Biochemist: What are we starting from?
The target, a DNA polymerase beta domain protein region from Aminomonas paucivorans: MTGGALDGVASEGVIRGILEEVLKGSPVRVWLFGSRARGDARPLSDWDLFLQMPEGGAVPPDLLARLAEALEASVVPCFVDLVDGARASEGLREKVRKEGLLWRDW
The starting antibody Fv: VH: EVQLVESGGGLVQPGGSLRLSCAASGFTVGFYTMHWVRQAPGKGLEWVGWINARDGDTNYADSVKGRFTISADTSKNTAYLQMNSLRAEDTAVYYCARLATRVRVRGISLNYFDYWGQGTLVTVSS VL: DIQMTQSPSSLSASVGDRVTITCRASQDISNDLAWYQQKPGKAPKLLIYSASYLKSGVPSRFSGSGSGTDFTLTISSLQPEDFATYYCQQSYDLPYTFGQGTKVEIK

In silico complex, binder last:
């Protein structure tokens, strides 16, 4: 029975719901990247999220912390990696450009 | 809602044994690190040990190594603390706590105890 | 093991006072520090994590600062419900360790 652990589709719904609620009114763009964006994820693969502010600015620390808290309190069973785009390496930015899926626009 | 409920505390003589349970609801124990923290009457908090319920790894404070064993039963969503060779200095309220470890953010440490049980008292006395 | 030393061990203060509690680690722990509040007969409650991040639902009069070895919890205007014992805790390395606690009492 899958009722004790969320599958990838249900986990995506939970994560995206949290993003919309916490980031409401904020100009934060969110990209999914990594194996879940490529389509080669396993059931317990990480969720890799890239957060982007306008003009290359850093995500406000308090907002990032609130998002992390909400995700940690959720029923999502997998690791969730939150990357502040302002602090990302150029290699990671290129990866997101190549394979990222836009989950939330500004 | 996340809840943790400890049980199994009581009075025990020195040298005796006791098993504490930490029943979890609102989350799956198998995806977390579960910790035991104790507090002697009128004293501060002392970390006892942990289990990573994903792979069964454990670690213990030196004060309890060799005497205490932490385990988890993921089918019952419960962590356990088996306490053997109890001593008077083990008298304490025992808390279980969940470590927040699933979300990773560079530059922010999320290794904190986000949920605690209400504790169960263990008294070791002749 | 990483020793966590809190100062003071107790203090007396009046409602409205600014209260400062310090915590020193015996080695660099980066920002792997949390602050907890504990009232008698209750489990500890998380206030601050990562040295300076306010847990959701905690009043904004609480703040944390520091990194490395020296950390501070500040209550900008003490309220009646803030009379409690406060603990810092490092999560940099096992075993995780707590400060001895700081009891904040009514003057």
């Amino acid at each position: 029975m899958t009722g004790g652990a969320l599958d990838g589709v249900a986990s995506e719904g939970v994560i995206r719901g949290i993003l919309e609620e916490v980031l409401k009114g904020s100009p934060v763009r969110v990209w999914l990247f990594g194996s879940r964006a490529r389509g080669d994820a396993r059931p317990l693969s990480d969720w890799d999220l890239f957060l982007q502010m306008p003009e290359g600015g850093a995500v406000p620390p308090d907002l990032l912390a609130r998002l992390a808290e909400a995700l940690e309190a959720s029923v999502v069973p997998c690791f969730v990696d939150l990357v502040d785009g302002a602090r990302a390496s150029e290699g990671l930015r290129e990866k997101v450009r190549k394979e990222g899926l836009l989950w939330r626009d500004w | 809602e996340v809840q943790l409920v400890e049980s199994g505390g009581g009075l025990v003589q020195p040298g005796g044994s006791l098993r504490l349970s930490c029943a979890a609801s609102g989350f799956t124990v198998g995806f977390y690190t579960m910790h035991w923290v104790r507090q002697a009457p009128g004293k501060g908090l002392e970390w006892v040990g942990w289990i990573n319920a994903r792979d069964g790894d454990t670690n213990y404070a030196d004060s309890v190594k060799g005497r205490f064993t932490i385990s988890a039963d993921t089918s019952k969503n419960t962590a356990y603390l088996q306490m053997n060779s109890l001593r008077a200095e083990d008298t304490a309220v025992y808390y279980c706590a969940r470590l927040a470890t699933r979300v990773r953010v560079r530059g922010i440490s999320l290794n904190y105890f986000d949920y605690w049980g209400q504790g169960t008292l263990v008294t070791v006395s002749s | 093991d990483i020793q966590m030393t809190q100062s003071p061990s107790s203090l007396s203060a009046s409602v409205g006072d600014r209260v400062t509690i310090t915590c020193r680690a015996s080695q660099d722990i980066s920002n792997d520090l949390a602050w907890y509040q504990q009232k008698p007969g209750k489990a500890p409650k998380l206030l601050i994590y990562s040295a300076s991040y306010l847990k959701s639902g905690v009043p904004s009069r609480f703040s944390g600062s520091g990194s490395g070895t020296d950390f501070t919890l500040t209550i900008s205007s003490l309220q009646p419900e803030d009379f409690a014992t406060y603990y810092c805790q490092q999560s940099y390395d096992l075993p995780y360790t707590f400060g001895q606690g700081t009891k904040v009492e009514i003057k």
How does it sit?

Structural biologist: Numbering each chain sequentially, heavy-chain residues 100 to 110 of CDR-H3 make most of the contact. They lie against the target's helix around A68 and E72 and pair backbone to backbone with its strand at V80 and L82. The light chain meets the same helix at A65 and E69. None of these binders has been made or assayed, so every structure and binding effect is a prediction.

Biochemist: What happens with heavy-chain R104K, I108R and L110F together?

Structural biologist: R104 forms salt bridges with target D46 and D81, while I108 touches target L64 and L110 target A68. The mutant scores far below the start, with no reliable pose. Lysine may bridge the aspartates less well, but any of these edits could be responsible.

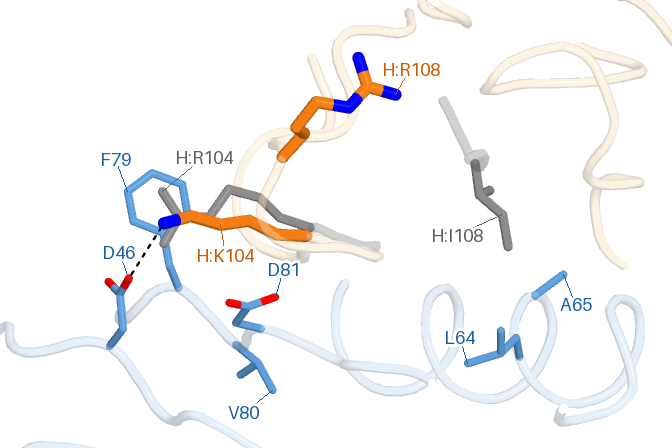
Heavy-chain R104K and I108R near target D46, D81 and L64, with old side chains gray, new ones orange and target residues blue. Only one of the repeated predictions is pictured each time, with dashes for its possible hydrogen bonds; a bond that most other predictions lack is treated as absent in the text.

Biochemist: And light-chain Y49K?

Structural biologist: This framework tyrosine hydrogen-bonds to target E69. The edit is predicted to weaken binding. Lysine makes a salt bridge with E69, but light-chain K55 loses its contact there, so the lysines may compete for one glutamate.

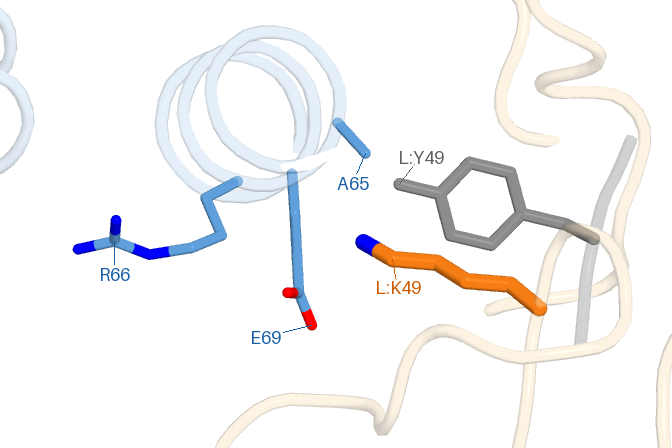
Light-chain Y49K with target A65, R66 and E69.

Biochemist: What about heavy-chain G26D, Y32S and I108K?

Structural biologist: G26 has no steady contact, Y32 grazes target E72 and S74, and I108 rests against target L64. Together they give a predicted gain, and this becomes the working design. D26 only brushes target V75, and S32 and K108 hold nothing. Elsewhere, heavy-chain R54 gains a hydrogen bond to the target's P77 backbone, and light-chain S56 one to E69. The binder may settle differently, though no single edit can take the credit.

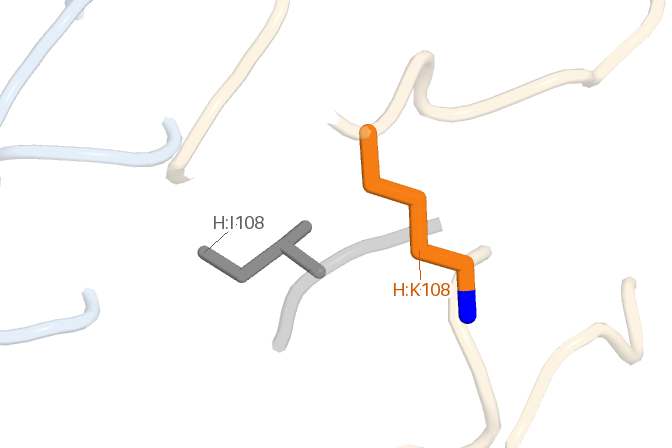
Heavy-chain I108K, with the old binder laid onto the new pose and no target residue close enough to draw.

Biochemist: How do heavy-chain R98A and V103L fare?

Structural biologist: R98 hydrogen-bonds to the target's E72 backbone, and V103 nestles among target A68, L71, E72 and L82. The pair is predicted to impair binding severely, and no dependable pose emerges. Alanine cannot make arginine's bond, and leucine may overfill the valine's niche.

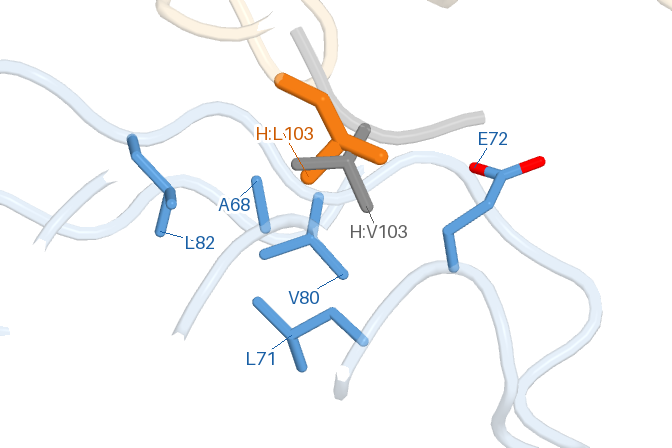
Heavy-chain V103L amid target A68, L71, E72, V80 and L82.

Biochemist: Suppose we take heavy-chain R106W and K108I.

Structural biologist: R106 shares a backbone hydrogen bond with target L82 but lies against target R87, another positive charge. K108 has no steady partner. This mutant scores above the working design and replaces it. W106 leans on R87, the restored I108 touches target L64 and A65, and heavy-chain L110 regains target A68. Relieving repulsion and covering a nonpolar patch could both contribute.

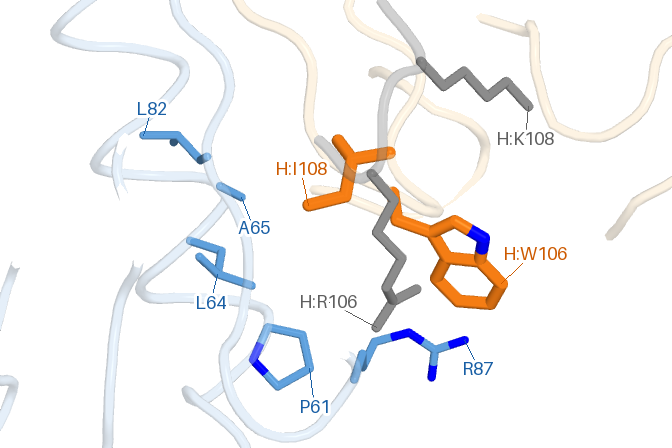
Heavy-chain R106W and K108I beside target L64, A65, L82 and R87.

Biochemist: Does heavy-chain F31I matter?

Structural biologist: F31 sits against target P77. Predicted binding is essentially unchanged, so phenylalanine stays. Isoleucine keeps the contact, suggesting that it needs no aromatic ring.

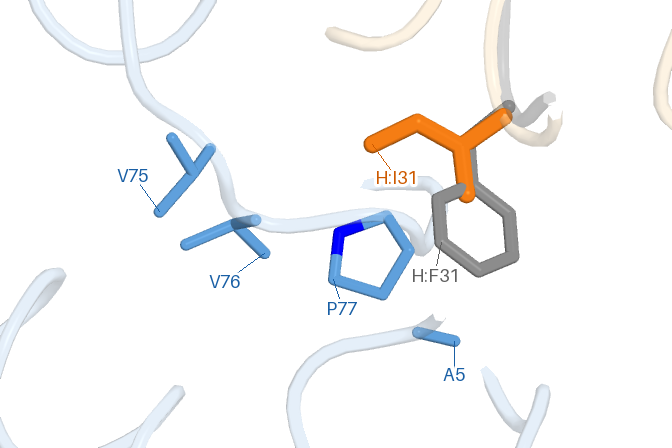
Heavy-chain F31I near target A5, V75, V76 and P77.

Biochemist: What if heavy-chain S32Y puts the tyrosine back?

Structural biologist: S32 makes no lasting contact. The reversal is a large predicted loss. Tyrosine merely skims target E72, and heavy-chain R54 loses its bond to target P77. That bond appeared when serine came in, so a small residue here may let the neighboring loops seat better.

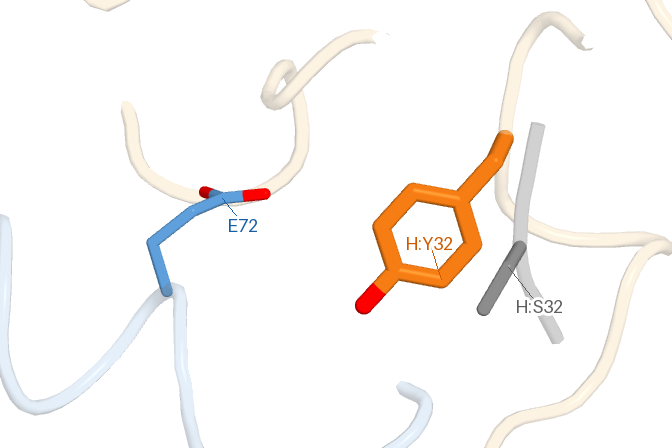
Heavy-chain S32Y beside target E72.

Biochemist: And heavy-chain D26G and W106N with light-chain S52D?

Structural biologist: D26 brushes target V75, W106 lies against target R87, and S52 has no steady contact. The combination is expected to hurt badly. N106 hydrogen-bonds to the backbone of target L82 and D84 but leaves R87, while G26 only grazes the target and D52 holds nothing. Contacts from heavy-chain I108 and L110 to target A65 and A68 also go. Lost packing may outweigh the new bonds, though the edits cannot be separated.

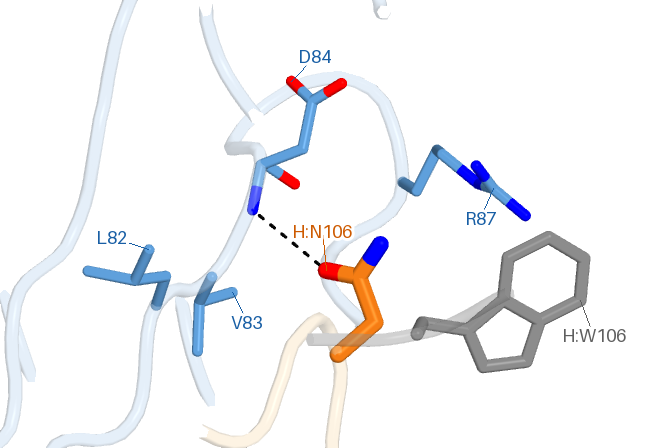
Heavy-chain W106N with target L82, V83, D84 and R87.

Biochemist: What does heavy-chain I108Y do?

Structural biologist: I108 covers target L64 and A65. The edit is predicted to weaken binding. Tyrosine keeps L64 but trades A65 for target R87, which heavy-chain W106 gives up, and heavy-chain L110 leaves target A68. The larger ring seems to unsettle its neighbors.

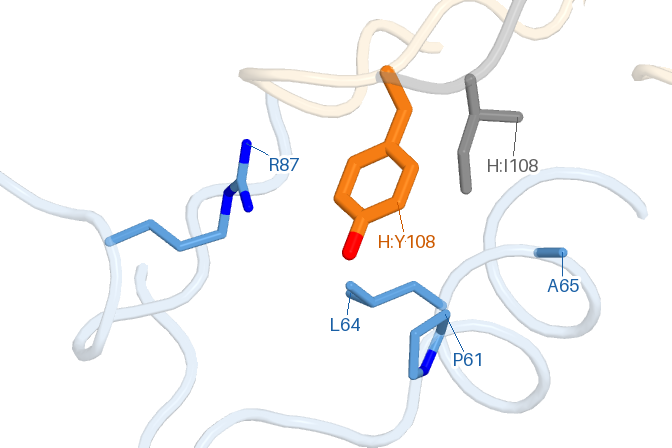
Heavy-chain I108Y among target P61, L64, A65 and R87.

Biochemist: How about heavy-chain R98F with V103T?

Structural biologist: R98 bonds to the target's E72 backbone, and V103 fills the niche beside target L71. This mutant scores far below the working design. F98 makes no steady contact, T103 adds a hydrogen bond to E72 but loses L71, and heavy-chain R102 loses a salt bridge to E72. A hydroxyl may suit that greasy niche poorly, but both mutants that alter V103 also remove R98, so the blame stays uncertain.

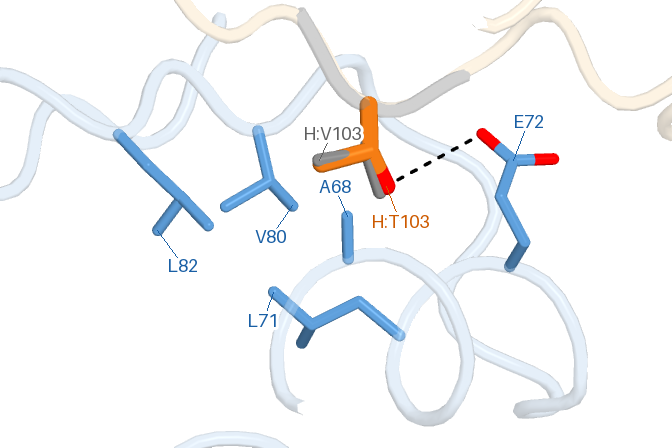
Heavy-chain V103T with target A68, L71, E72, V80 and L82.

Biochemist: Consider heavy-chain V105L and W106E with light-chain L54Y.

Structural biologist: V105 touches target L82, W106 target R87, and L54 just reaches target E69. The result is a large predicted loss. L105 adds target L64 and Y54 remains marginal, while E106 hardly meets R87 despite the opposite charge. Tryptophan's broad face may matter more than charge, although the other edits could contribute.

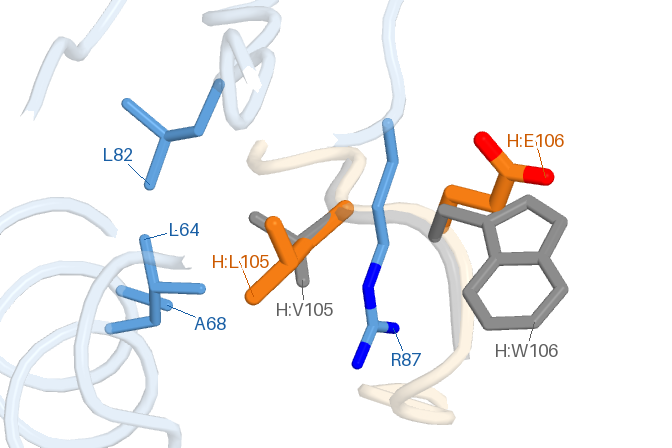
Heavy-chain V105L and W106E near target L64, A68, L82 and R87.

Biochemist: What comes of heavy-chain R54Y and V105G?

Structural biologist: R54 hydrogen-bonds to the target's P77 backbone, and V105 rests against target L82. They are predicted to impair binding greatly, leaving no trustworthy pose. Tyrosine may miss that bond, and glycine both removes a nonpolar side chain and could loosen the loop.

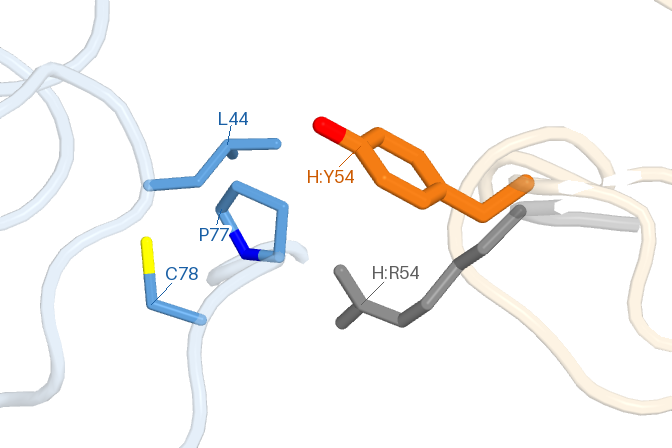
Heavy-chain R54Y, laid onto the earlier design's pose, with target L44, P77 and C78.

Biochemist: And light-chain L54I alone?

Structural biologist: L54 only grazes target E69. The mutant scores level with the working design, which is kept. Isoleucine is just as peripheral, probably explaining the indifference.

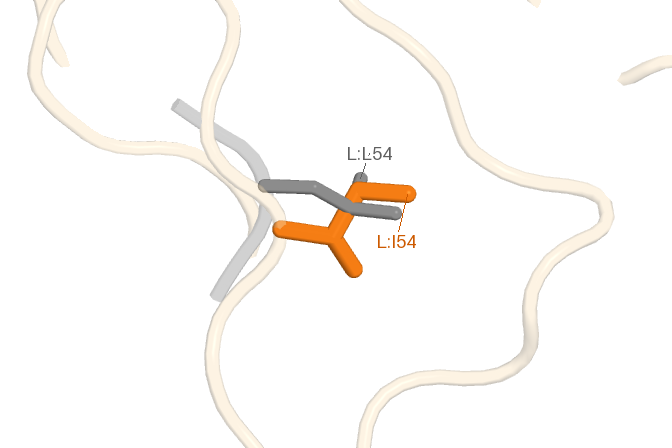
Light-chain L54I, with no target residue close enough to draw.

Biochemist: What about heavy-chain T101N?

Structural biologist: T101 hydrogen-bonds through its backbone to target E72. The edit is predicted to strengthen binding and enters the working design. Asparagine makes the same bond, so the contacts do not explain the gain.

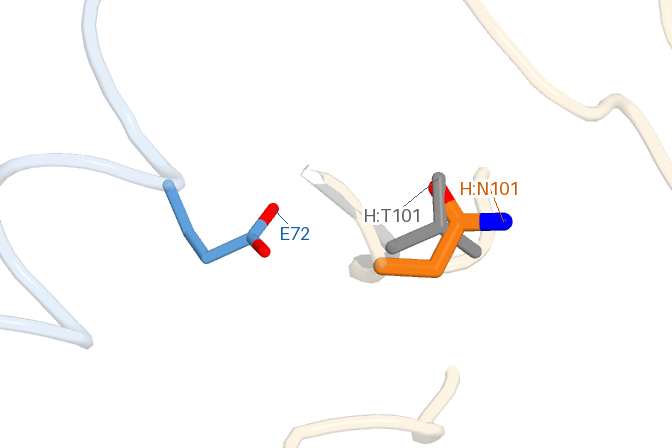
Heavy-chain T101N beside target E72.

Biochemist: And heavy-chain R54A and Y112W with light-chain S56D?

Structural biologist: R54 contacts target P77 and F79, Y112 skims target E69, and S56 hydrogen-bonds to E69 through backbone and side chain. These edits are expected to hurt substantially. A54 and W112 make no steady contact, and D56 keeps the backbone bond but puts a negative charge beside E69. Repulsion and the lost arginine are both plausible causes.

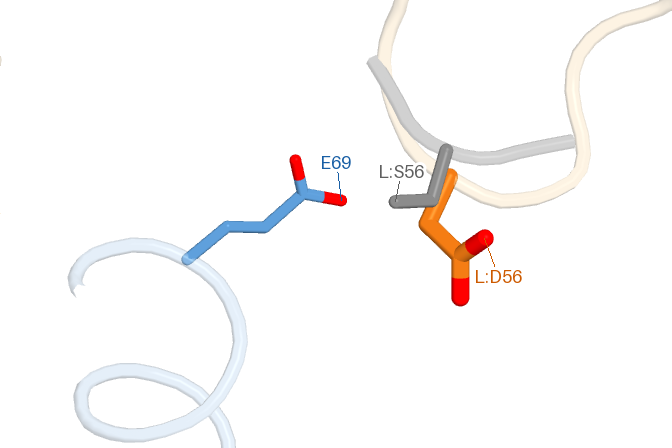
Light-chain S56D beside target E69.

Biochemist: Which design comes out best overall?

Structural biologist: The one carrying heavy-chain G26D, Y32S, R106W and T101N, with I108 restored. It scores far above the start, and its predicted interface is confident.
Its sequence: VH: EVQLVESGGGLVQPGGSLRLSCAASDFTVGFSTMHWVRQAPGKGLEWVGWINARDGDTNYADSVKGRFTISADTSKNTAYLQMNSLRAEDTAVYYCARLANRVRVWGISLNYFDYWGQGTLVTVSS VL: DIQMTQSPSSLSASVGDRVTITCRASQDISNDLAWYQQKPGKAPKLLIYSASYLKSGVPSRFSGSGSGTDFTLTISSLQPEDFATYYCQQSYDLPYTFGQGTKVEIK

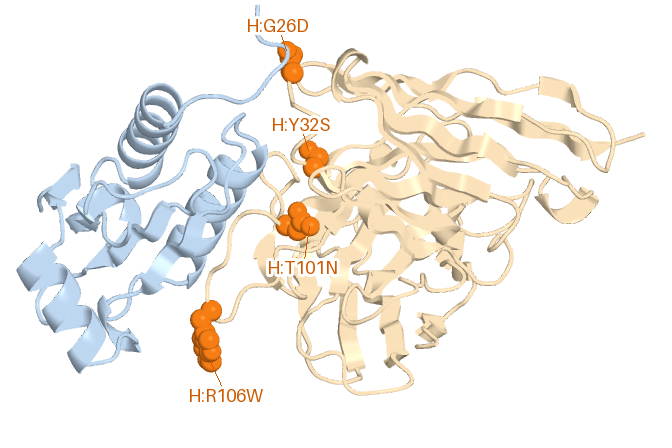
The whole final complex, with the target pale blue, the binder pale orange and side chains that differ from the start as orange spheres.

Biochemist: So what does this target want from a binder?

Structural biologist: The predictions favor a CDR-H3 that pairs with the target's strand and grips its helix. On the heavy chain, R98 and the backbone of residues 101 to 103 hold target E72, R102 bonds to the target backbone from E72 to V76, and R104 meets target D46 and D81. Aliphatic V103, V105, I108 and L110 cover the target's nonpolar face, W106 lies against target R87, and R54 reaches target P77. Several of these preferences rest on combined edits or on contacts alone.

Single edits favor serine over tyrosine at heavy-chain 32, asparagine over threonine at 101, isoleucine over tyrosine at 108, and tyrosine over lysine at light-chain 49, while heavy-chain 31 accepts phenylalanine or isoleucine. Around target E69, the predictions favor light-chain Y49, K55 and S56. They argue against a further lysine there and, less firmly, against like charges beside target E69 or R87 and trading nonpolar packing for extra hydrogen bonds.